Designing a minibinder against a DNA repair methyltransferase

The target is methylated-DNA--protein-cysteine methyltransferase from Candidatus Peregrinibacteria.

Target sequence: MITEVSTTRFETSLGWLSIRGTPRGILSVTFGVEEAAPQEQVFPFLEQCMHELEEYFSGNRRAFSVPLVMRGSDFQQRVWDALLEIPFGQTVTYGQLAKEVGHPGAARAVGTAVGDNPLAIIVPCHRVLPASGGIGEYASGSDRKEWLLRHEGVISRSAPV

Starting binder sequence: SEEEERRRRILEELFPAFGVAVERAEENGASMDEFYRLFYEIRRLAKEGRFEAAERLLRRFQRLVRKLGQ

This is the structural model for those sequences.
């Protein structure tokens, strides 16, 4: 029985991603610097995750199929499940998401759960925008959110990244 | 290149098949040991450019997954 977590790194044009997984699926994808050396052999789903991310950044993948292991409160999981339903190239507002998860008027609580998303890119929290306009906040910085939205064709203007 | 594309096709068939293997093994209480061994062997052969051998093992892997779900 394999109960351990394996970690690897994946370099992107937005910086390094740290990817953690179990034998059953991907636990987290986070931007940032990790100093751990790459493991010699990683779980098969970690290899799939890196492959799918490479295709996403190359413009050759719009949806992810690697299994996910999302750990959080019932509310967090409902929000993250709703995020997974937002297609590539589309967006919703925090208010729309709050209604979708059955918590009208809970846009602030939904925003906190969106920011707590453990699986950057794969669970597409970058696709949630403020109703007031603009791009809004992103846990890993607004420059990365803007890039992802431009990559997905939400922002088609030639604006600075 | 032609080799990179053949390697890519092998992996793109292997990844979904492995996912199905995990699902069916859990449903049936079956061991994943052979599926791990085959996964790593197929990957090794594909990385080494031994595509015909990797493809033969991939077909065996897929057959074992189908058998597991019967």
């Amino acid at each position: 029985m394999i109960t351990e977590v394996s970690t690897t790194r994946f370099e992107t044009s937005l910086g390094w991603l740290s990817i953690r997984g179990t034998p059953r699926g991907i636990l987290s994808v986070t931007f940032g610097v990790e100093e751990a050396a790459p493991q010699e052999q990683v779980f098969p789903f970690l290899e799939q995750c890196m492959h799918e991310l490479e295709e996403y950044f190359s413009g050759n993948r719009r949806a992810f199929s690697v299994p996910l292991v999302m750990r959080g409160s019932d509310f967090q999981q409902r929000v993250w499940d709703a995020l997974l339903e937002i297609p590539f190239g589309q967006t919703v507002t925090y208010g729309q998401l709050a209604k979708e998860v059955g918590h009208p008027g809970a846009a602030r609580a939904v925003g906190t759960a969106v920011g707590d998303n453990p699986l950057a890119i794969i669970v597409p929290c970058h696709r949630v925008l403020p109703a007031s306009g603009g791009i809004g906040e992103y846990a890993s910085g607004s420059d990365r959110k803007e890039w992802l939205l431009r990559h997905e064709g939400v922002i088609s203007r030639s604006a600075p990244v | 290149s032609e080799e990179e594309e053949r390697r890519r096709r092998i992996l793109e068939e292997l990844f979904p098949a492995f996912g199905v293997a995990v699902e069916r093994a859990e449903e049936n209480g079956a061991s994943m040991d052979e599926f791990y061994r085959l996964f790593y062997e197929i990957r090794r052969l594909a990385k080494e450019g031994r595509f015909e051998a990797a493809e033969r093992l991939l077909r065996r892997f897929q057959r074992l997954v189908r058998k597991l779900g019967q």

All structures and changes in binding described here are computed predictions, not measurements.

What do the binder changes Tyr36Glu and Arg43Glu do to complex formation? It is predicted to be strongly disfavoured. In the starting design, these second-helix residues meet a target helix, Tyr36 resting on Pro44 and Arg43 forming a salt bridge with Glu47. The variant has no reliable placement, plausibly because it removes a ring from the proline and sets acid against acid.

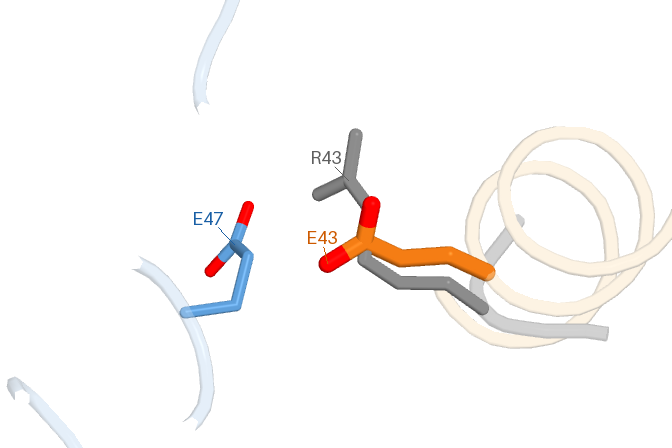
Arg43Glu near target Glu47, with the old side chain gray, the new one orange and the target's residues blue. Each close-up shows one of several predicted models, with close polar atoms joined by dashes; the text follows the consensus of the predictions, so the two can differ.

Do Arg8Pro and Phe39Tyr make the starting design's association with the target less stable? Yes, it is modelled as less stable, with no clear binding position. Arg8, in the binder's first helix, normally pairs with target Glu55, while Phe39, in the second, lies against target Pro44. Proline removes the charge and may distort the helix, and tyrosine adds a hydroxyl to a nonpolar contact.

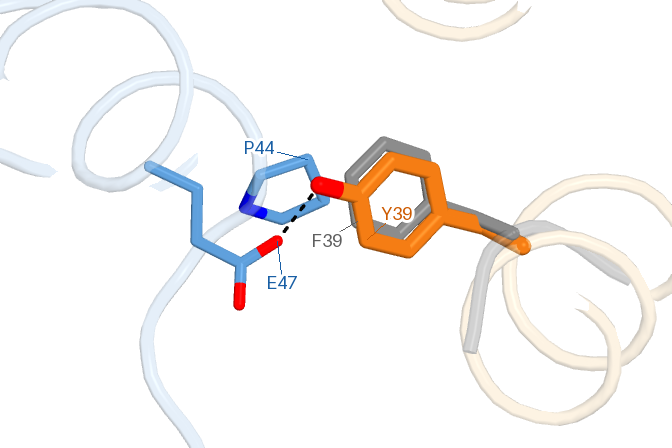
Phe39Tyr beside target Pro44 and Glu47.

With Glu26Tyr and Tyr40Ile, does binding drop? Yes, predicted binding drops sharply. Binder Glu26 forms a salt bridge with target Arg24, and binder Tyr40 covers target Gln41 and Pro44 while hydrogen bonding to the backbone of Val42. The replacements can supply neither that salt bridge nor that hydrogen bond, which may be why no convincing complex emerges.

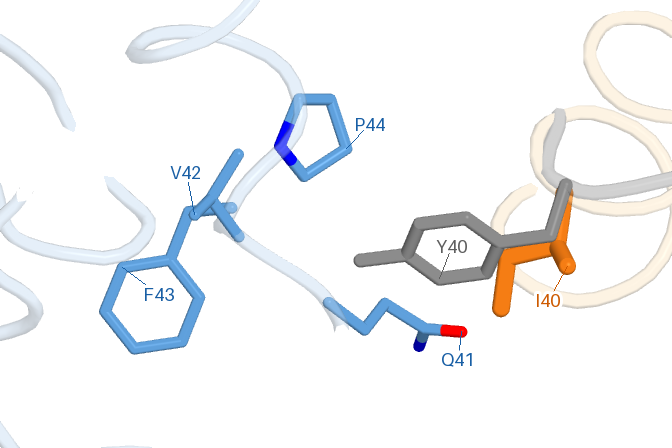
Tyr40Ile laid onto the earlier design's pose, with target Gln41, Val42, Phe43 and Pro44.

Should you prioritize a binder carrying Phe15Tyr and Tyr40Leu? No, its computed binding falls far below the starting design's, and its placement is uncertain. Binder Phe15 nestles against target Glu47, Gln48 and His51, where an extra hydroxyl may not fit. Leucine at position 40 stays hydrophobic but has no hydroxyl to offer the target's backbone.

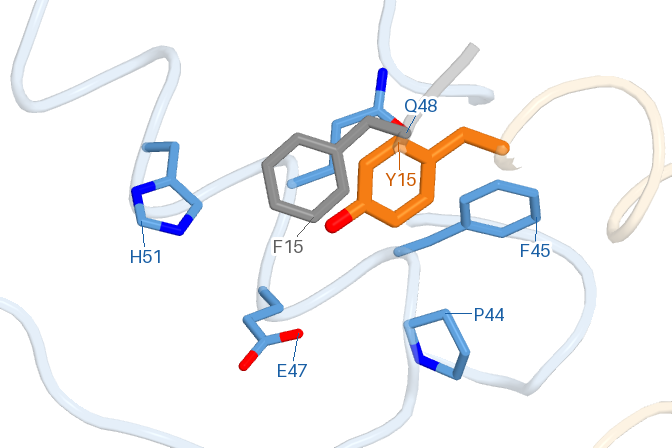
Phe15Tyr among target Pro44, Phe45, Glu47, Gln48 and His51.

How does complex formation respond to Phe15Lys and Arg43Asn? It is expected to be much less favourable. A flexible, charged lysine replaces the ring lying along the target helix, and a short, neutral asparagine cannot keep the salt bridge to target Glu47. Either loss could explain the lack of a settled arrangement.

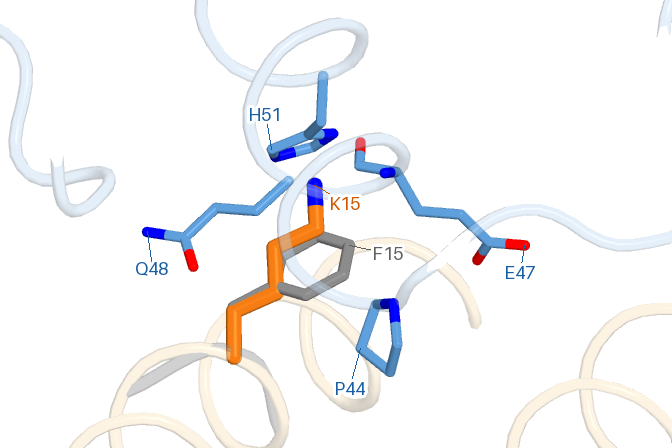
Phe15Lys laid onto the earlier design's pose, with target Pro44, Glu47, Gln48 and His51.

Is the association less stable with Phe18Leu and Val22Ser? Yes, it is predicted to be far less stable, with no dependable fit. Both original binder residues touch target Phe45, and Phe18 also reaches target Pro44. A smaller side chain at one position and a polar one at the other probably cover this hydrophobic patch poorly.

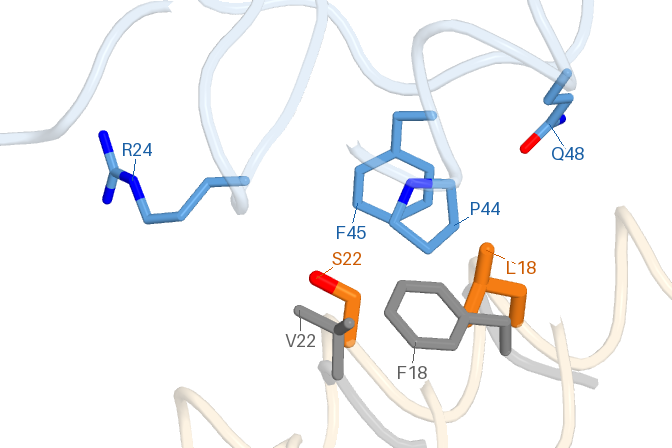
Phe18Leu and Val22Ser with target Arg24, Pro44, Phe45 and Gln48.

Does binding fall in the variant with Phe15Gln and Tyr40Asn? Yes, modelled binding falls steeply, and the binder cannot be placed with confidence. Amides can form hydrogen bonds, but they presumably cannot replace the broad ring surfaces that meet target His51 and Pro44. The starting design remains the running best.

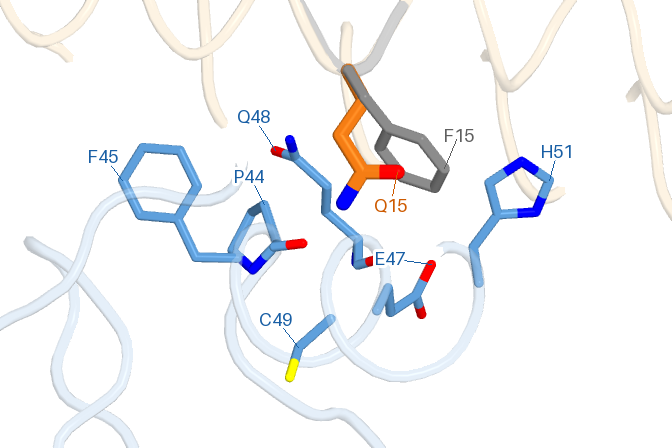
Phe15Gln laid onto the earlier design's pose, with target residues including Glu47, Gln48 and His51.

Does a binder with Arg8Ser and Glu12Asn deserve priority? Yes, predicted binding rises greatly, and it becomes the running best. Ser8 trades a salt bridge with target Glu55 for a hydrogen bond. The old Glu12 bonds to target His51 but holds its negative charge close to Glu55, whereas neutral Asn12 hydrogen bonds to target His51, Glu55 and Arg61. Elsewhere, binder Leu11 now touches target His51, and binder Phe39 reaches target Glu47. Replacing repulsion with hydrogen bonds is a likely benefit, though this round does not separate the two changes.

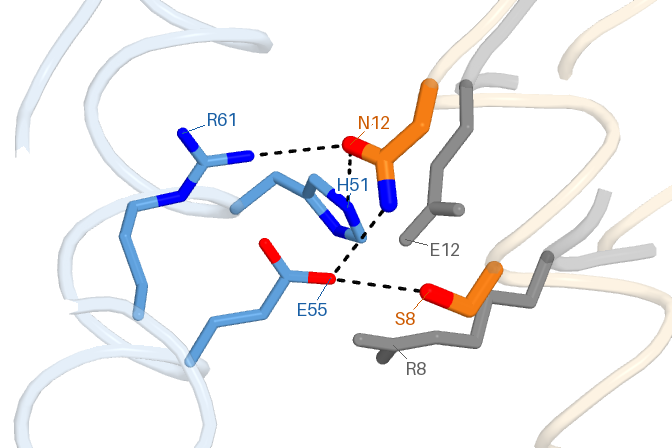
Glu12Asn and Arg8Ser with target His51, Glu55 and Arg61.

What happens to complex formation when this design takes Ser8Leu and Phe15Ser? It is computed to be heavily disfavoured, with no well-defined complex. Leucine's side chain cannot hydrogen bond to target Glu55, and serine probably leaves a gap where binder Phe15 meets target Glu47, Gln48 and His51.

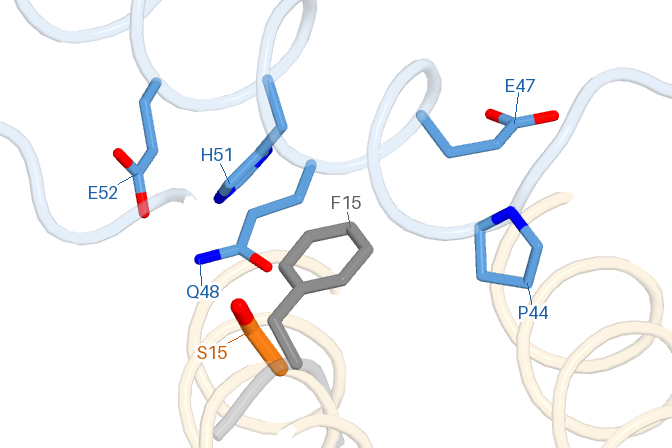
Phe15Ser laid onto the earlier design's pose, with target residues including Glu47, Gln48 and His51.

Do Ser8Lys and Asn12His destabilize the association? Yes, its predicted stability is far lower. Neither new residue keeps a lasting contact, so the hydrogen bonds to target His51, Glu55 and Arg61 disappear. Lysine might seem a natural partner for Glu55, but opposite charges do not guarantee a salt bridge, and histidine may have the wrong shape to stand in for asparagine.

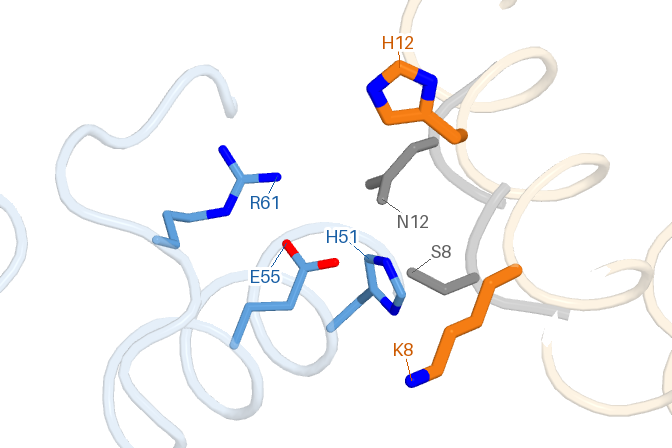
Asn12His and Ser8Lys with target His51, Glu55 and Arg61.

Given Glu26Asp and Arg44Asp, does binding drop? No, it is predicted to climb, and both changes join the running best. The shorter Asp26 keeps the salt bridge to target Arg24 while giving up glutamate's packing against it. Binder position 44 has no persistent target contact before or after, so the contacts do not explain the gain.

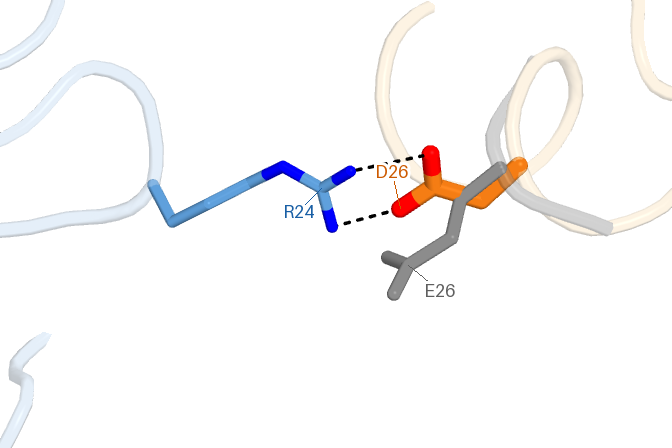
Glu26Asp beside target Arg24.

Should Leu11Ile with Tyr40Ile be high on your list to make? No, expected binding is much weaker, and the binder's position is unresolved. Isoleucine branches closer to the backbone than leucine and may sit less well on target His51. At binder position 40, it again removes both the ring and the hydrogen bond to target Val42.

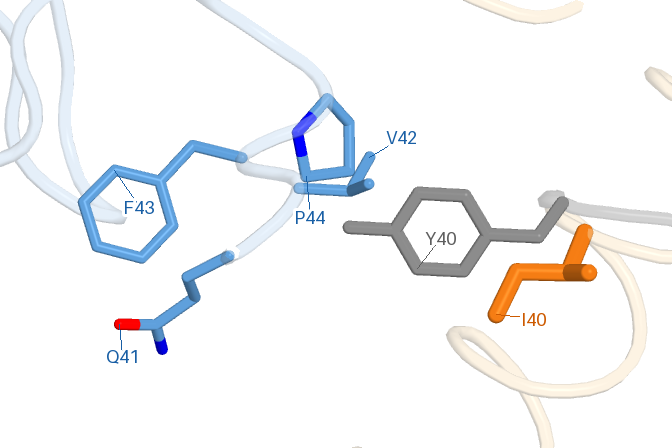
Tyr40Ile with target Gln41, Val42, Phe43 and Pro44.

How do Ser8Arg and Leu57Val affect complex formation? They are predicted to leave it about the same, so neither is kept. Arg8 lies against target Glu55 and forms a salt bridge in place of serine's hydrogen bond. Position 57, in the binder's third helix, makes no regular contact with either side chain. With Asn12 present, binder position 8 appears to accept either way of engaging Glu55.

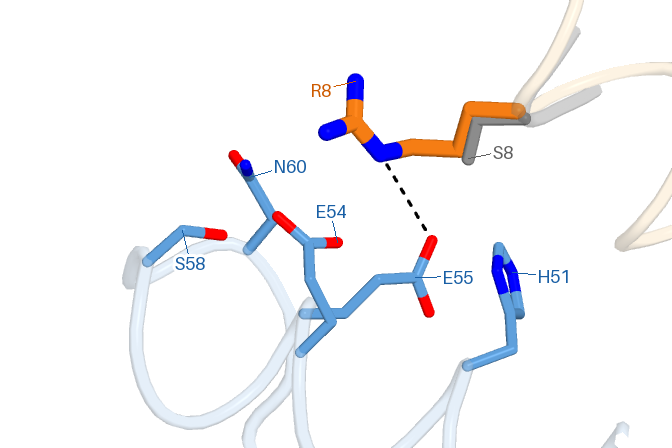
Ser8Arg with target His51, Glu54, Glu55, Ser58 and Asn60.

Do Pro16Ala and Gly19Ser make the association less stable? No, the modelled association becomes more stable, and both changes are carried forward. Gly19 only grazes target Phe45, whereas Ser19 sits against it, and binder Lys47 gains a salt bridge with target Glu47. Neither proline nor alanine at position 16 holds on to the target. Proline and glycine both tend to weaken helices, so replacing them may also steady the binder's first helix, but their separate shares are unknown.

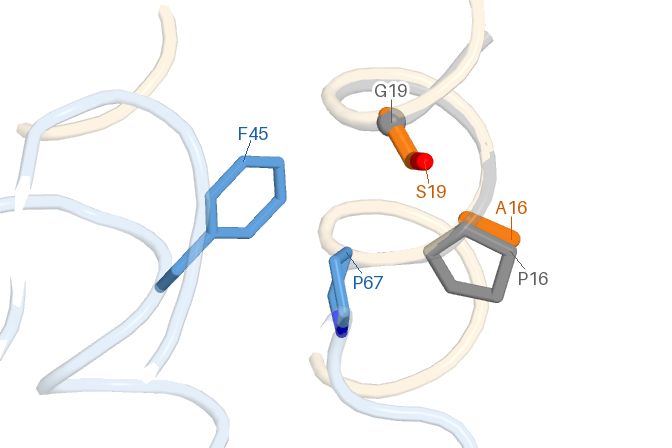
Gly19Ser and Pro16Ala with target Phe45 and Pro67.

Does binding decline with Asn12Asp and Asn28Lys? Yes, computed binding declines. Asp12 keeps the hydrogen bond to target His51 and forms a salt bridge with target Arg61, but it puts a negative charge beside target Glu55, as Glu12 does in the starting design. That repulsion may outweigh the new pairing. Binder position 28 has no consistent contact either way, though an indirect effect is possible.

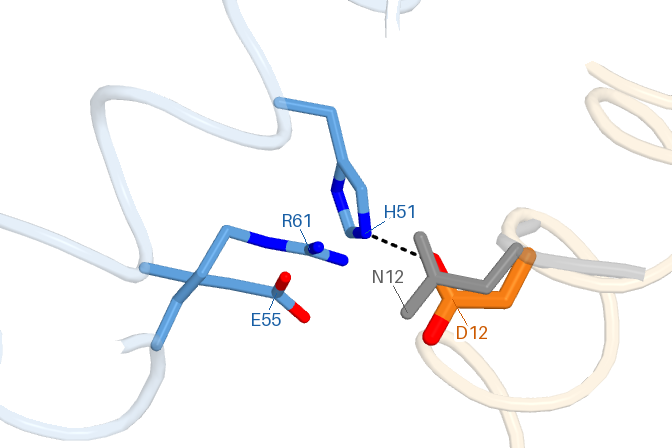
Asn12Asp with target His51, Glu55 and Arg61.

Is a binder with Ser19Val and Arg43His worth prioritizing? No, predicted binding falls a long way, and the binder adopts a different pose. Position 19 leaves target Phe45 for Phe75 and His103. Position 43 loses its salt bridge with target Glu47 and instead touches target Thr112 and Asp116, hydrogen bonding to the latter. These new contacts probably reflect a spoiled fit at the original site.

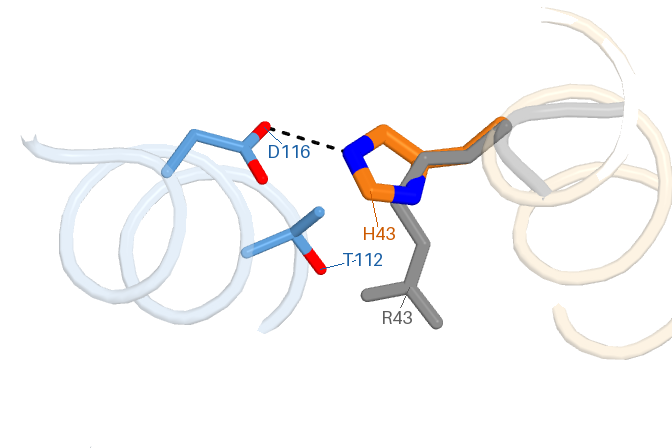
Arg43His with target Thr112 and Asp116, the old binder laid onto the new pose.

What would Tyr36Met and Phe39Ser mean for complex formation? It is predicted to be strongly disfavoured, and no trustworthy arrangement appears. In the running best, both binder rings press on target Pro44, and Phe39 also meets target Glu47. Flexible methionine and small serine probably cannot enclose the proline as well.

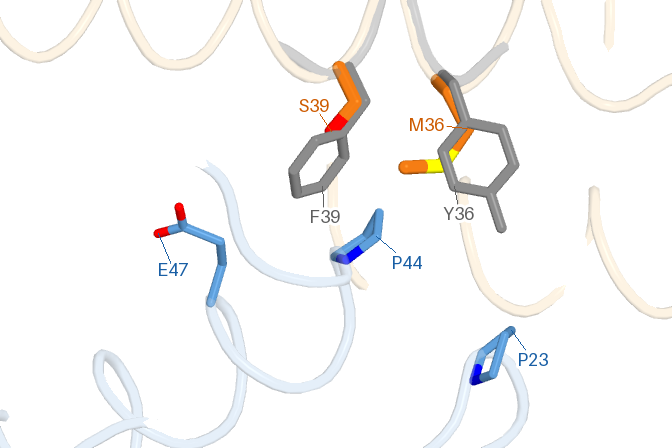
Tyr36Met and Phe39Ser laid onto the earlier design's pose, with target Pro23, Pro44 and Glu47.

Does the association lose stability with Asn12Leu and Phe39Ile? Yes, the computed loss is large, and the binding position is in doubt. Leucine is close to asparagine in size but cannot make its hydrogen bonds to target His51, Glu55 and Arg61. Branched isoleucine may also fit target Pro44 and Glu47 less well than a flat ring.

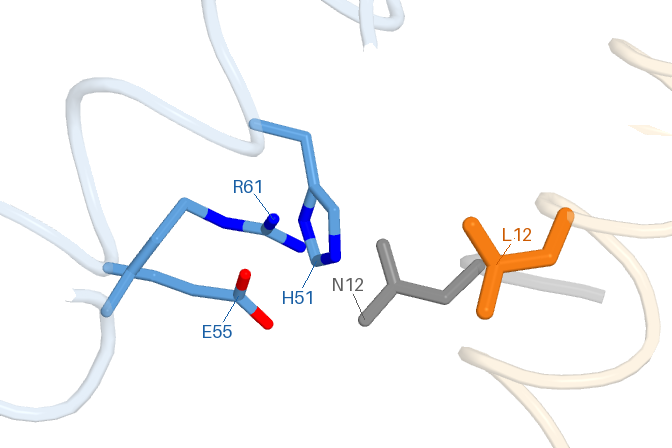
Asn12Leu with target His51, Glu55 and Arg61.

With Leu11Thr and Phe18Ala, does binding drop? Yes, it is expected to drop severely, with no secure placement. Both changes shrink hydrophobic binder side chains, probably uncovering target His51 in the first case and target Pro44 and Phe45 in the second.

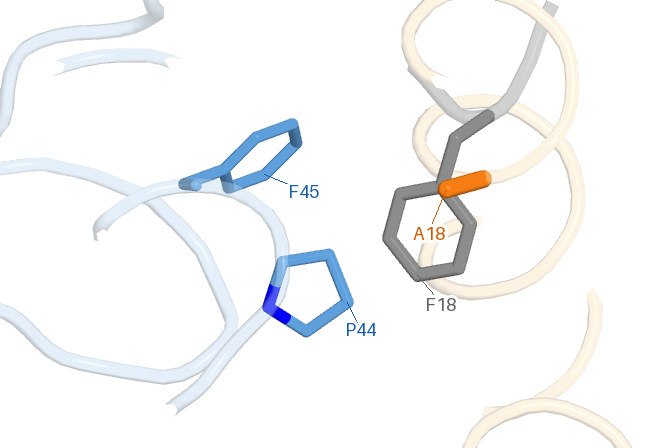
Phe18Ala beside target Pro44 and Phe45.

The best design overall carries Arg8Ser, Glu12Asn, Pro16Ala, Gly19Ser, Glu26Asp and Arg44Asp. It is predicted to bind far better than the starting design, through a confidently modelled interface.

Final binder sequence: SEEEERRSRILNELFAAFSVAVERADENGASMDEFYRLFYEIRDLAKEGRFEAAERLLRRFQRLVRKLGQ

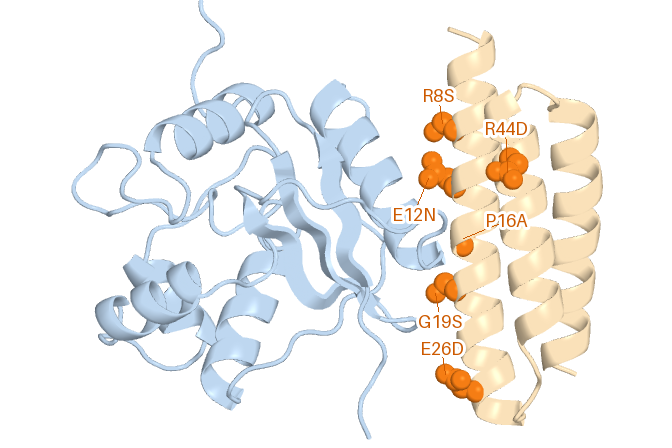
The whole final complex, with the target pale blue, the binder pale orange and the side chains that differ from the start as orange spheres.

The predictions favour a binder whose first two helices surround target Pro44, Phe45 and the adjoining helix with aromatic and hydrophobic side chains. Binder Phe18, Tyr36, Phe39 and Tyr40 enclose target Pro44, with Tyr40 also bonding to the backbone of target Val42. Binder Phe18, Val22 and the small Ser19 cover target Phe45, while binder Leu11 and Phe15 meet target His51. Around this core, the predictions favour a neutral asparagine at binder position 12 for target His51, Glu55 and Arg61, serine or arginine at 8 for target Glu55, an acid at 26 for target Arg24, and positive side chains at 43 and 47 for target Glu47.

They weigh against replacing the interface rings, putting an acid or a hydrophobic residue at binder position 12, giving up binder Arg43, and having proline or glycine along the binding stretch of the first helix. Because every round makes two changes, these preferences for individual positions remain inferences.